# Side-chain swaps in a nanobody against a DUF4164 protein

The helical site on this DUF4164 domain-containing protein from Hyphomicrobiales poses a problem of mixed chemistry. Acidic, basic and neutral polar side chains lie among aliphatic and aromatic ones, so a binder has to cover nonpolar surface while making up for the water it strips from polar groups.

Target sequence: MGRRLTADNKGEKTMTIKESLSELRGRIDDLQKRLGDKESEFSKDERVPAEHRAKVDAMQAQAEAVKEKLPTEENSVWDAVKHEVQRDMDALAQDFEHTVSYIDAHFREQK

Starting nanobody (VHH): EVQLVESGGGVVQPGGSLRLSCAASGFTVSKHTMYWYRQAAGIERELIADIFISGLITYVKSVKGRFTISRDNSENTMYLQMNSLRAEDTGLYYCATFRRDRRTGTFTDHWGQGTLVTVSS

Predicted complex (target, then binder):
Amino acid sequence: MGRRLTADNKGEKTMTIKESLSELRGRIDDLQKRLGDKESEFSKDERVPAEHRAKVDAMQAQAEAVKEKLPTEENSVWDAVKHEVQRDMDALAQDFEHTVSYIDAHFREQK
Amino acid sequence: EVQLVESGGGVVQPGGSLRLSCAASGFTVSKHTMYWYRQAAGIERELIADIFISGLITYVKSVKGRFTISRDNSENTMYLQMNSLRAEDTGLYYCATFRRDRRTGTFTDHWGQGTLVTVSS
């Protein structure tokens, strides 16, 4: 039985202590969408230097590599890789936020 | 507070190699995006490589394939291995990190003093 900490007993207050495969995959999908949106946005903005746009492209590739570590269902592979993938996703999300914030502050916002 | 100290620069012939070091104190290198920049005489400082928290590495086209960035977390040090050096690689090499103040949203720029690389015959 792969049901851990996901109590769907309606009417019971459930505290989510651990992230599910579906939730983690959703976070990676959301990051991929945000990366794609920013890549498109930055490619249309002449103020953003090419070397900084290239960072977003590299992060898109990295997000896909992180996603490929996940199994299709919660099994022994999931148990083995969950924390590594969570850590990798968290680090990549921080890198993305930093890169967008840096580009915005140095090239796109009035100082 | 935060300090960055570059070393390893010197004089080398074209085609030669050098390994630069960036020793950090006051923060953990693996928890910040770390950058290498260089500045030749009469030119603006240019980004050449970086390494992200995730371990992702990016290079500008002019150094890709010749330079390799890395970090050693146990030594809190970032490195730049420079191979196949050319005269146009001559300049002052800086490591840097840019920290965002969460309260104000502004960046604080941390730079080392630089290490000089001279590529000449």

The structures and binding effects described here are computed and, however plausible, have not been measured. Residues are numbered sequentially along each chain, not by an antibody scheme. Each mutant is built from and compared with the incumbent, the best design so far.

## 1. T33->V

With T33->V in CDR1, predicted affinity is much higher. The threonine only grazes target D95 and H98, whereas valine rests against H98. The two side chains are similar in shape, so replacing a hydroxyl with a methyl probably offers the histidine ring a better nonpolar surface without crowding it. This mutant becomes the incumbent.

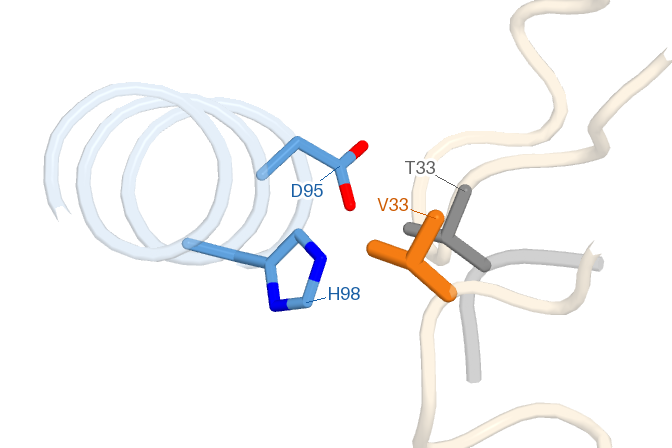
T33->V, with the old side chain in gray, the new one in orange, and target D95 and H98 in blue. Throughout, dashed lines are the polar contacts of just the one model drawn; the discussion ignores those that don't recur across predictions.

## 2. F107->Y

The CDR3 swap F107->Y is predicted to stabilize the complex. Phenylalanine lies against target S101, Y102, A105 and H106, and tyrosine keeps only S101. Meanwhile, binder F98 gains contact with target H98, S101 and A105. This redistribution may contribute, although the contacts do not fully explain the gain. Y107 is carried forward.

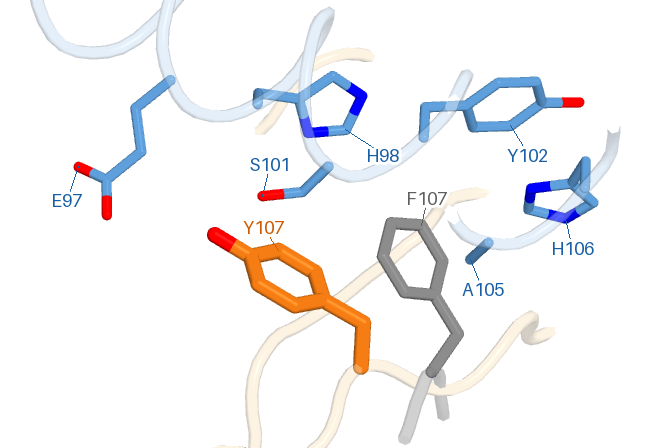
F107->Y beside target H98, S101, Y102, A105 and H106.

## 3. F52->Q

The F52->Q mutant, altered in CDR2, is expected to be a much weaker binder. The phenyl ring meets target K55, M59 and D95. Glutamine keeps only D95 of these and adds a hydrogen bond to target T99, while binder L56 loses target M59. The new bond apparently cannot replace the ring's broad nonpolar surface.

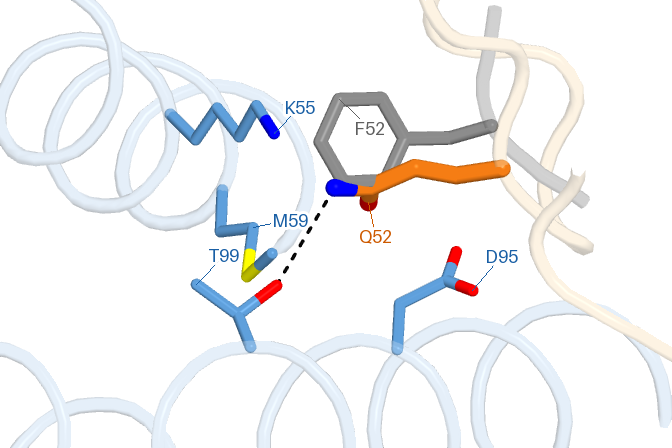
F52->Q among target K55, M59, D95 and T99.

## 4. D50->W

Predicted affinity is far lower with D50->W in CDR2. Aspartate forms a salt bridge with target K55, whereas tryptophan leans on that lysine without offering a countercharge. Binder I53 gains packing against target D95, and binder F98 loses target A105, but the missing charge pair is the likeliest cause.

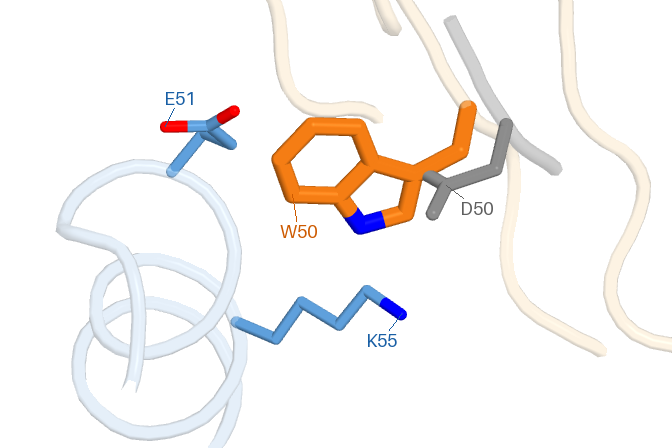
D50->W near target E51 and K55.

## 5. D50->F

At the same position, D50->F is predicted to be very harmful. The mutant cannot be placed reliably on the target, so its contacts are unknown. A phenyl ring cannot, however, reproduce the aspartate's salt bridge to target K55.

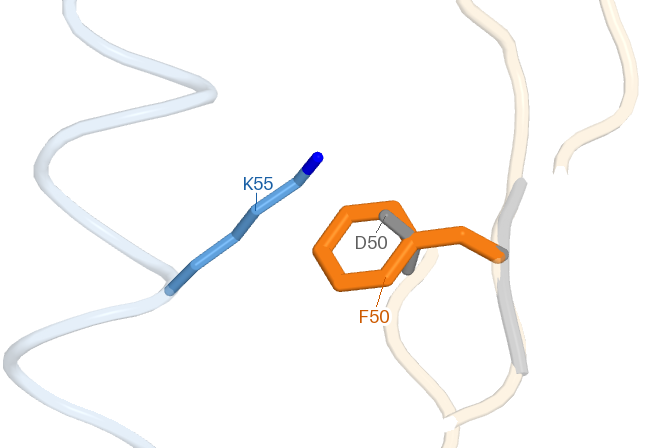
D50->F beside target K55, with the mutant laid onto the incumbent's pose.

## 6. F52->L and L56->F

Together, the CDR2 swaps F52->L and L56->F are predicted to destabilize the complex greatly. L52 retains target K55 and D95, and F56 retains target A58 and adds K55, but both positions lose target M59. Despite some new contacts elsewhere, binder S54 also loses target A91, and binder F98 loses target H98 and S101. Moving the ring along the loop seems to disturb the wider fit, though neither swap can be blamed alone.

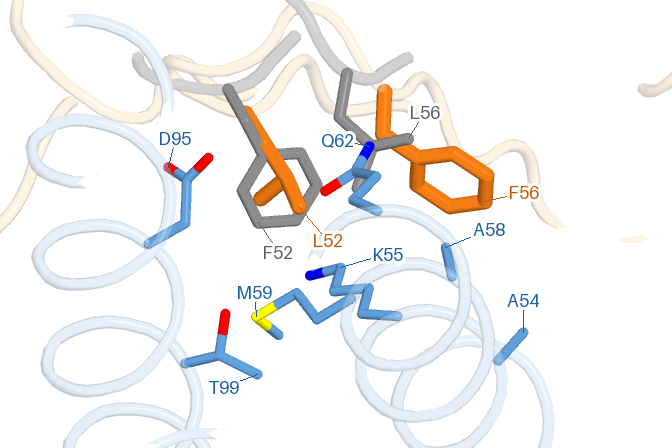
F52->L and L56->F with target K55, A58, M59 and D95.

## 7. D50->S

D50->S gives a much lower predicted affinity. Serine scarcely reaches target K55, and the salt bridge disappears, although binder I53 gains packing against target D95. Since a small polar residue fares poorly along with the aromatics, lost charge is a better explanation than excess bulk.

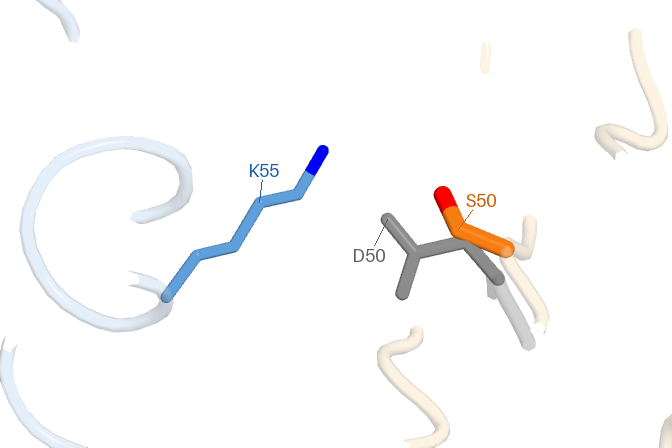
D50->S next to target K55.

## 8. Y35->I

In CDR1, Y35->I is predicted to be harmless, with no clear benefit. Tyrosine hydrogen-bonds to target H98 and lies against both H98 and Y102, while isoleucine merely brushes Y102. New contacts may compensate: binder L47 meets target E51, and binder F98 forms a backbone hydrogen bond with target H98. The incumbent is unchanged.

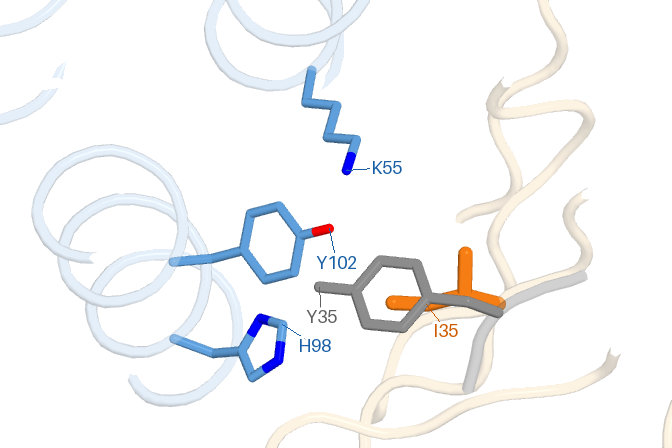
Y35->I with target K55, H98 and Y102.

## 9. T58->D and R102->P

Combining T58->D in CDR2 with R102->P in CDR3 leaves predicted affinity about the same. D58 turns a glancing contact with target K55 into a salt bridge, while binder L56 loses target M59. Binder position 102 has no lasting contact before or after. Because the lysine already pairs with binder D50, another acid may add little. Neither swap is kept.

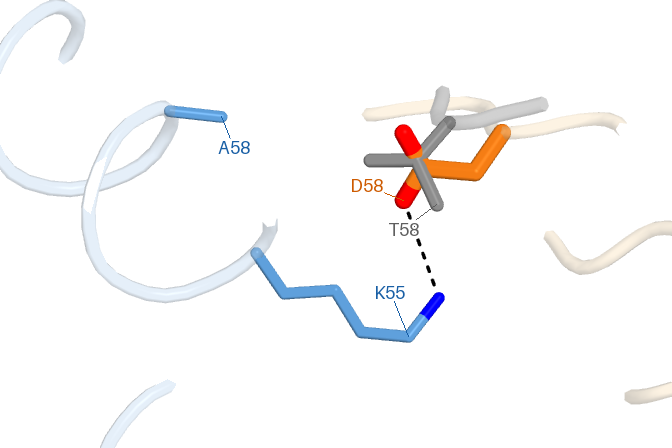
T58->D beside target K55 and A58.

## 10. V33->Y

The CDR1 swap V33->Y is predicted to destabilize the complex severely. Tyrosine keeps valine's contact with target H98 and extends to target Y102, and binder Y107 also reaches H98. Binder Y35, however, loses both its hydrogen bond and its packing with that histidine. Mutant 8 tolerates those losses, so a poor fit of the larger ring is the more plausible cause.

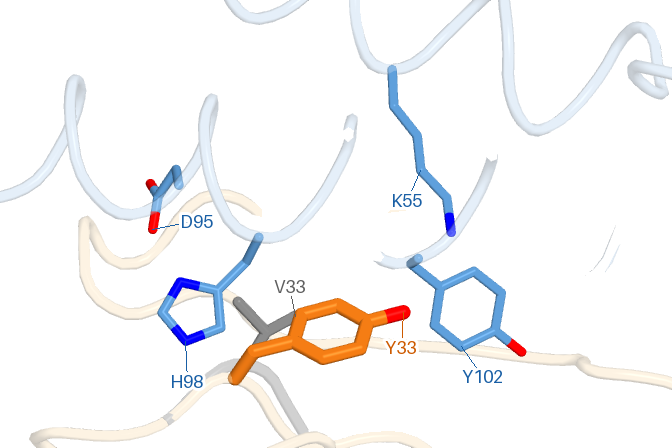
V33->Y among target K55, D95, H98 and Y102.

## 11. Y35->I and T58->F

The mutant carrying Y35->I and T58->F is expected to be a stronger binder. I35 again gives up target H98 and only skims target Y102. Where threonine hardly meets target K55, F58 covers both K55 and A58, although binder F52 loses target M59. Y35->I alone is neutral on the same incumbent, so the gain probably comes from the new ring lying against the lysine's hydrocarbon stem and the alanine's methyl. Both swaps are carried forward.

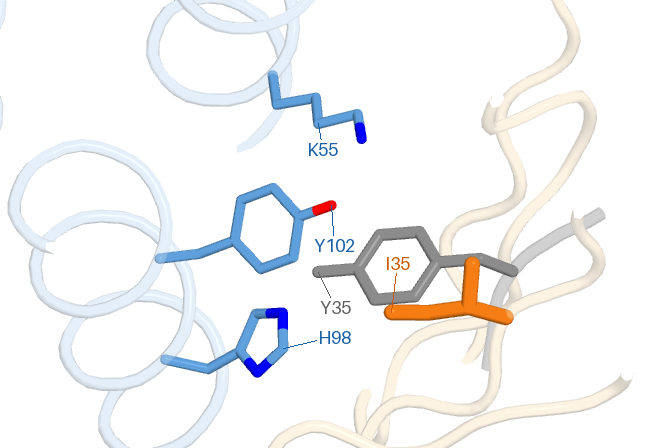
Y35->I near target K55, H98 and Y102.

## 12. Y107->L

Predicted affinity is essentially unchanged by Y107->L in CDR3. Leucine keeps target S101 and adds target Y102, while binder R100 meets target E97 and hydrogen-bonds to S101. In exchange, binder F98 loses target S101 and A105, and binder D109 loses its hydrogen bond to target H106. These changes appear to cancel, and Y107 stays.

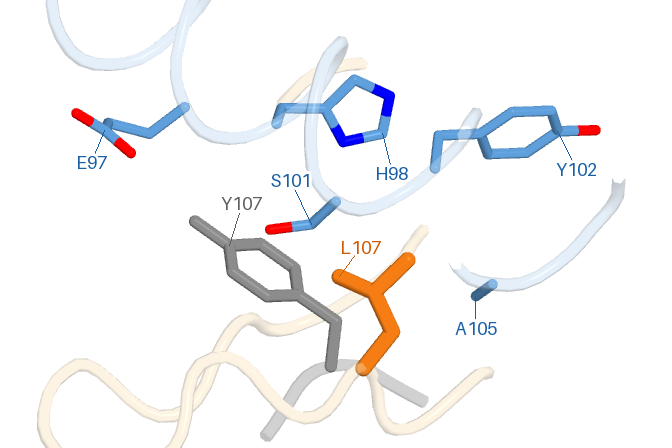
Y107->L with target E97, H98, S101, Y102 and A105.

## 13. I53->F and S54->N

The paired CDR2 swaps I53->F and S54->N are predicted to be highly harmful. In the incumbent, these positions together cover target A91, L92 and Q94, and hold target D95 through backbone hydrogen bonds and the serine hydroxyl. The mutant adopts a different pose, with F53 against target D95 and H98 and N54 lacking a stable partner. Larger side chains may spoil the close fit around D95, but the two effects cannot be separated.

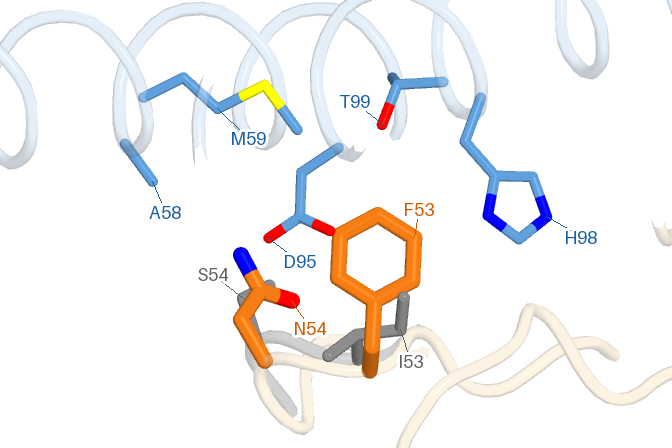
I53->F and S54->N near target D95, H98 and T99, with the old binder laid onto the new pose.

## 14. F58->E and F98->S

With F58->E in CDR2 and F98->S in CDR3, predicted affinity is far lower. The swaps remove one ring from target K55 and A58 and another from target H98, S101, Y102, A105 and H106. No dependable model of the complex emerges. Lost nonpolar surface is a reasonable explanation, though each swap's share is unknown.

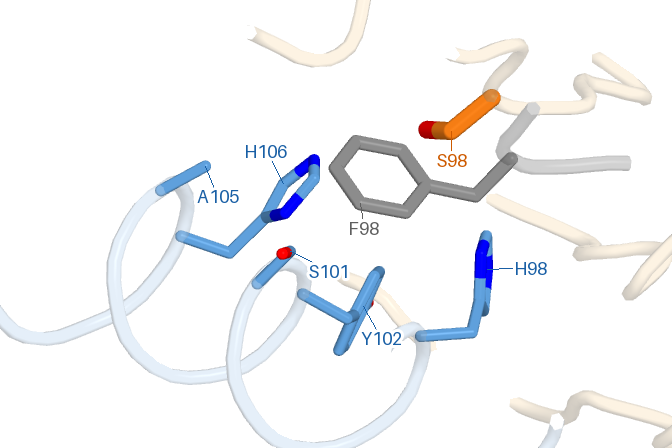
F98->S with target H98, S101, Y102, A105 and H106.

## 15. D50->Q

The D50->Q mutant is expected to be a far weaker binder. Glutamine still reaches target K55, but through a hydrogen bond in place of the salt bridge. Elsewhere, binder F52 and V60 gain contacts, while binder F58 and F98 lose some. As with the other swaps here, the negative charge appears to be what is missing.

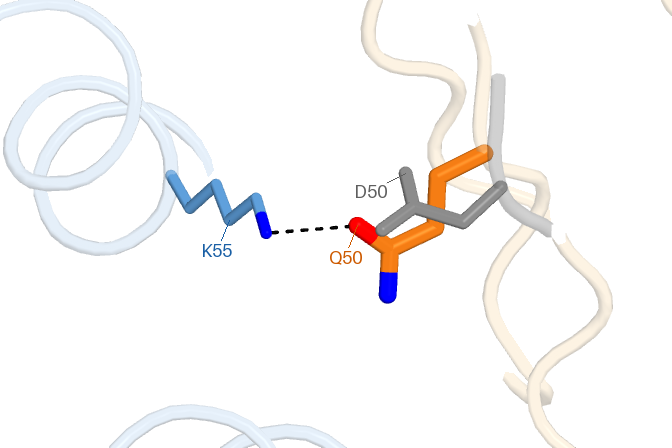
D50->Q beside target K55.

## 16. Y107->N

Y107->N is predicted to be harmless but no improvement. Asparagine gives up target S101 and makes only faint contact with target A105, while binder F52 loses target K55. The tyrosine's own contact therefore seems to matter little. The incumbent stands.

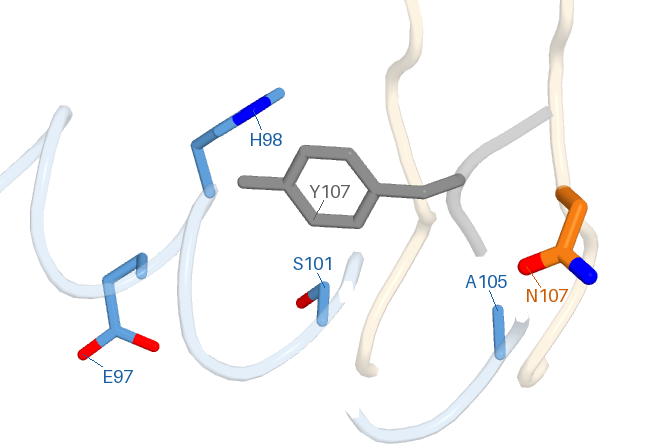
Y107->N near target E97, H98, S101 and A105.

## 17. F58->Y

Predicted affinity is lower with F58->Y in CDR2. The ring stays on target K55 but trades target A58 for E51, while binder F52 and L56 gain target M59 and Q62, respectively. The added hydroxyl may draw the ring from its nonpolar seat toward more polar surroundings. F58 is retained.

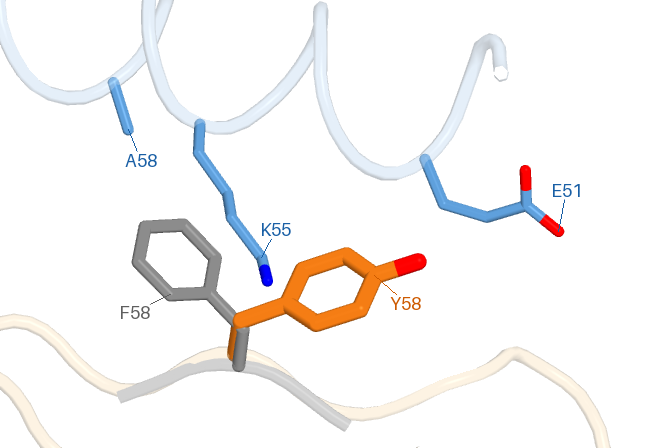
F58->Y with target E51, K55 and A58.

## 18. F52->R

The CDR2 swap F52->R is predicted to destabilize the complex greatly. The incumbent's phenylalanine sits against target K55, D95 and H98, whereas the mutant has no trustworthy placement. Losing the ring fits the other results at this position, and a positive charge near the lysine may add to the cost.

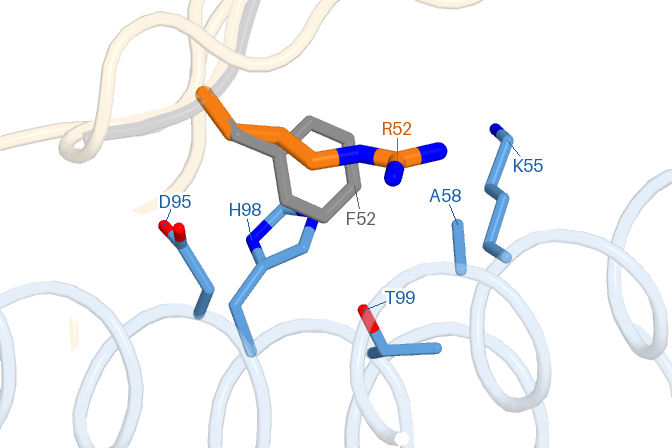
F52->R near target K55, D95 and H98, with the mutant laid onto the incumbent's pose.

## The best design and what the target favors

Mutant 11 ranks best overall. It carries T33->V, Y35->I, T58->F and F107->Y, its predicted affinity is much higher than that of the start, and its interface is modelled with confidence.

Final sequence: EVQLVESGGGVVQPGGSLRLSCAASGFTVSKHVMIWYRQAAGIERELIADIFISGLIFYVKSVKGRFTISRDNSENTMYLQMNSLRAEDTGLYYCATFRRDRRTGTYTDHWGQGTLVTVSS

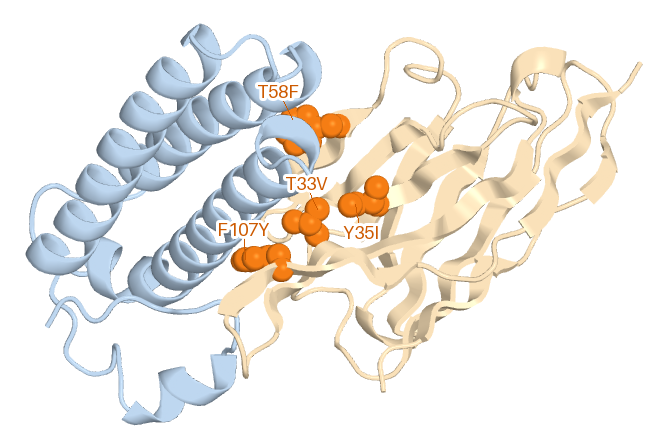
The whole final complex, with the target in pale blue, the binder in pale orange and the side chains that differ from the start as orange spheres.

The predictions favor a binder that gives target K55 both a countercharge and nonpolar cover. Binder D50 supplies the charge, and every neutral replacement tried is predicted to be very harmful. Phenylalanines at binder positions 52 and 58 supply the cover, with binder L56 alongside on target A58 and M59. Against target H98, a compact hydrophobic residue, valine, is preferred at binder position 33.

The models also favor keeping binder I53 and S54 around target D95, and the ring of binder F98 along the target helix from H98 to H106, although this evidence comes only from paired swaps. Binder positions 35 and 107 are more permissive: 35 accepts tyrosine or isoleucine, while at 107 tyrosine outranks phenylalanine, and leucine and asparagine roughly match tyrosine.

On the binder, the predictions argue against removing the charge at 50, replacing the ring at 52, putting a bulky aromatic at 33 or adding a hydroxyl to the ring at 58. A new hydrogen bond is not expected to repay the loss of a well-placed ring or salt bridge at this site.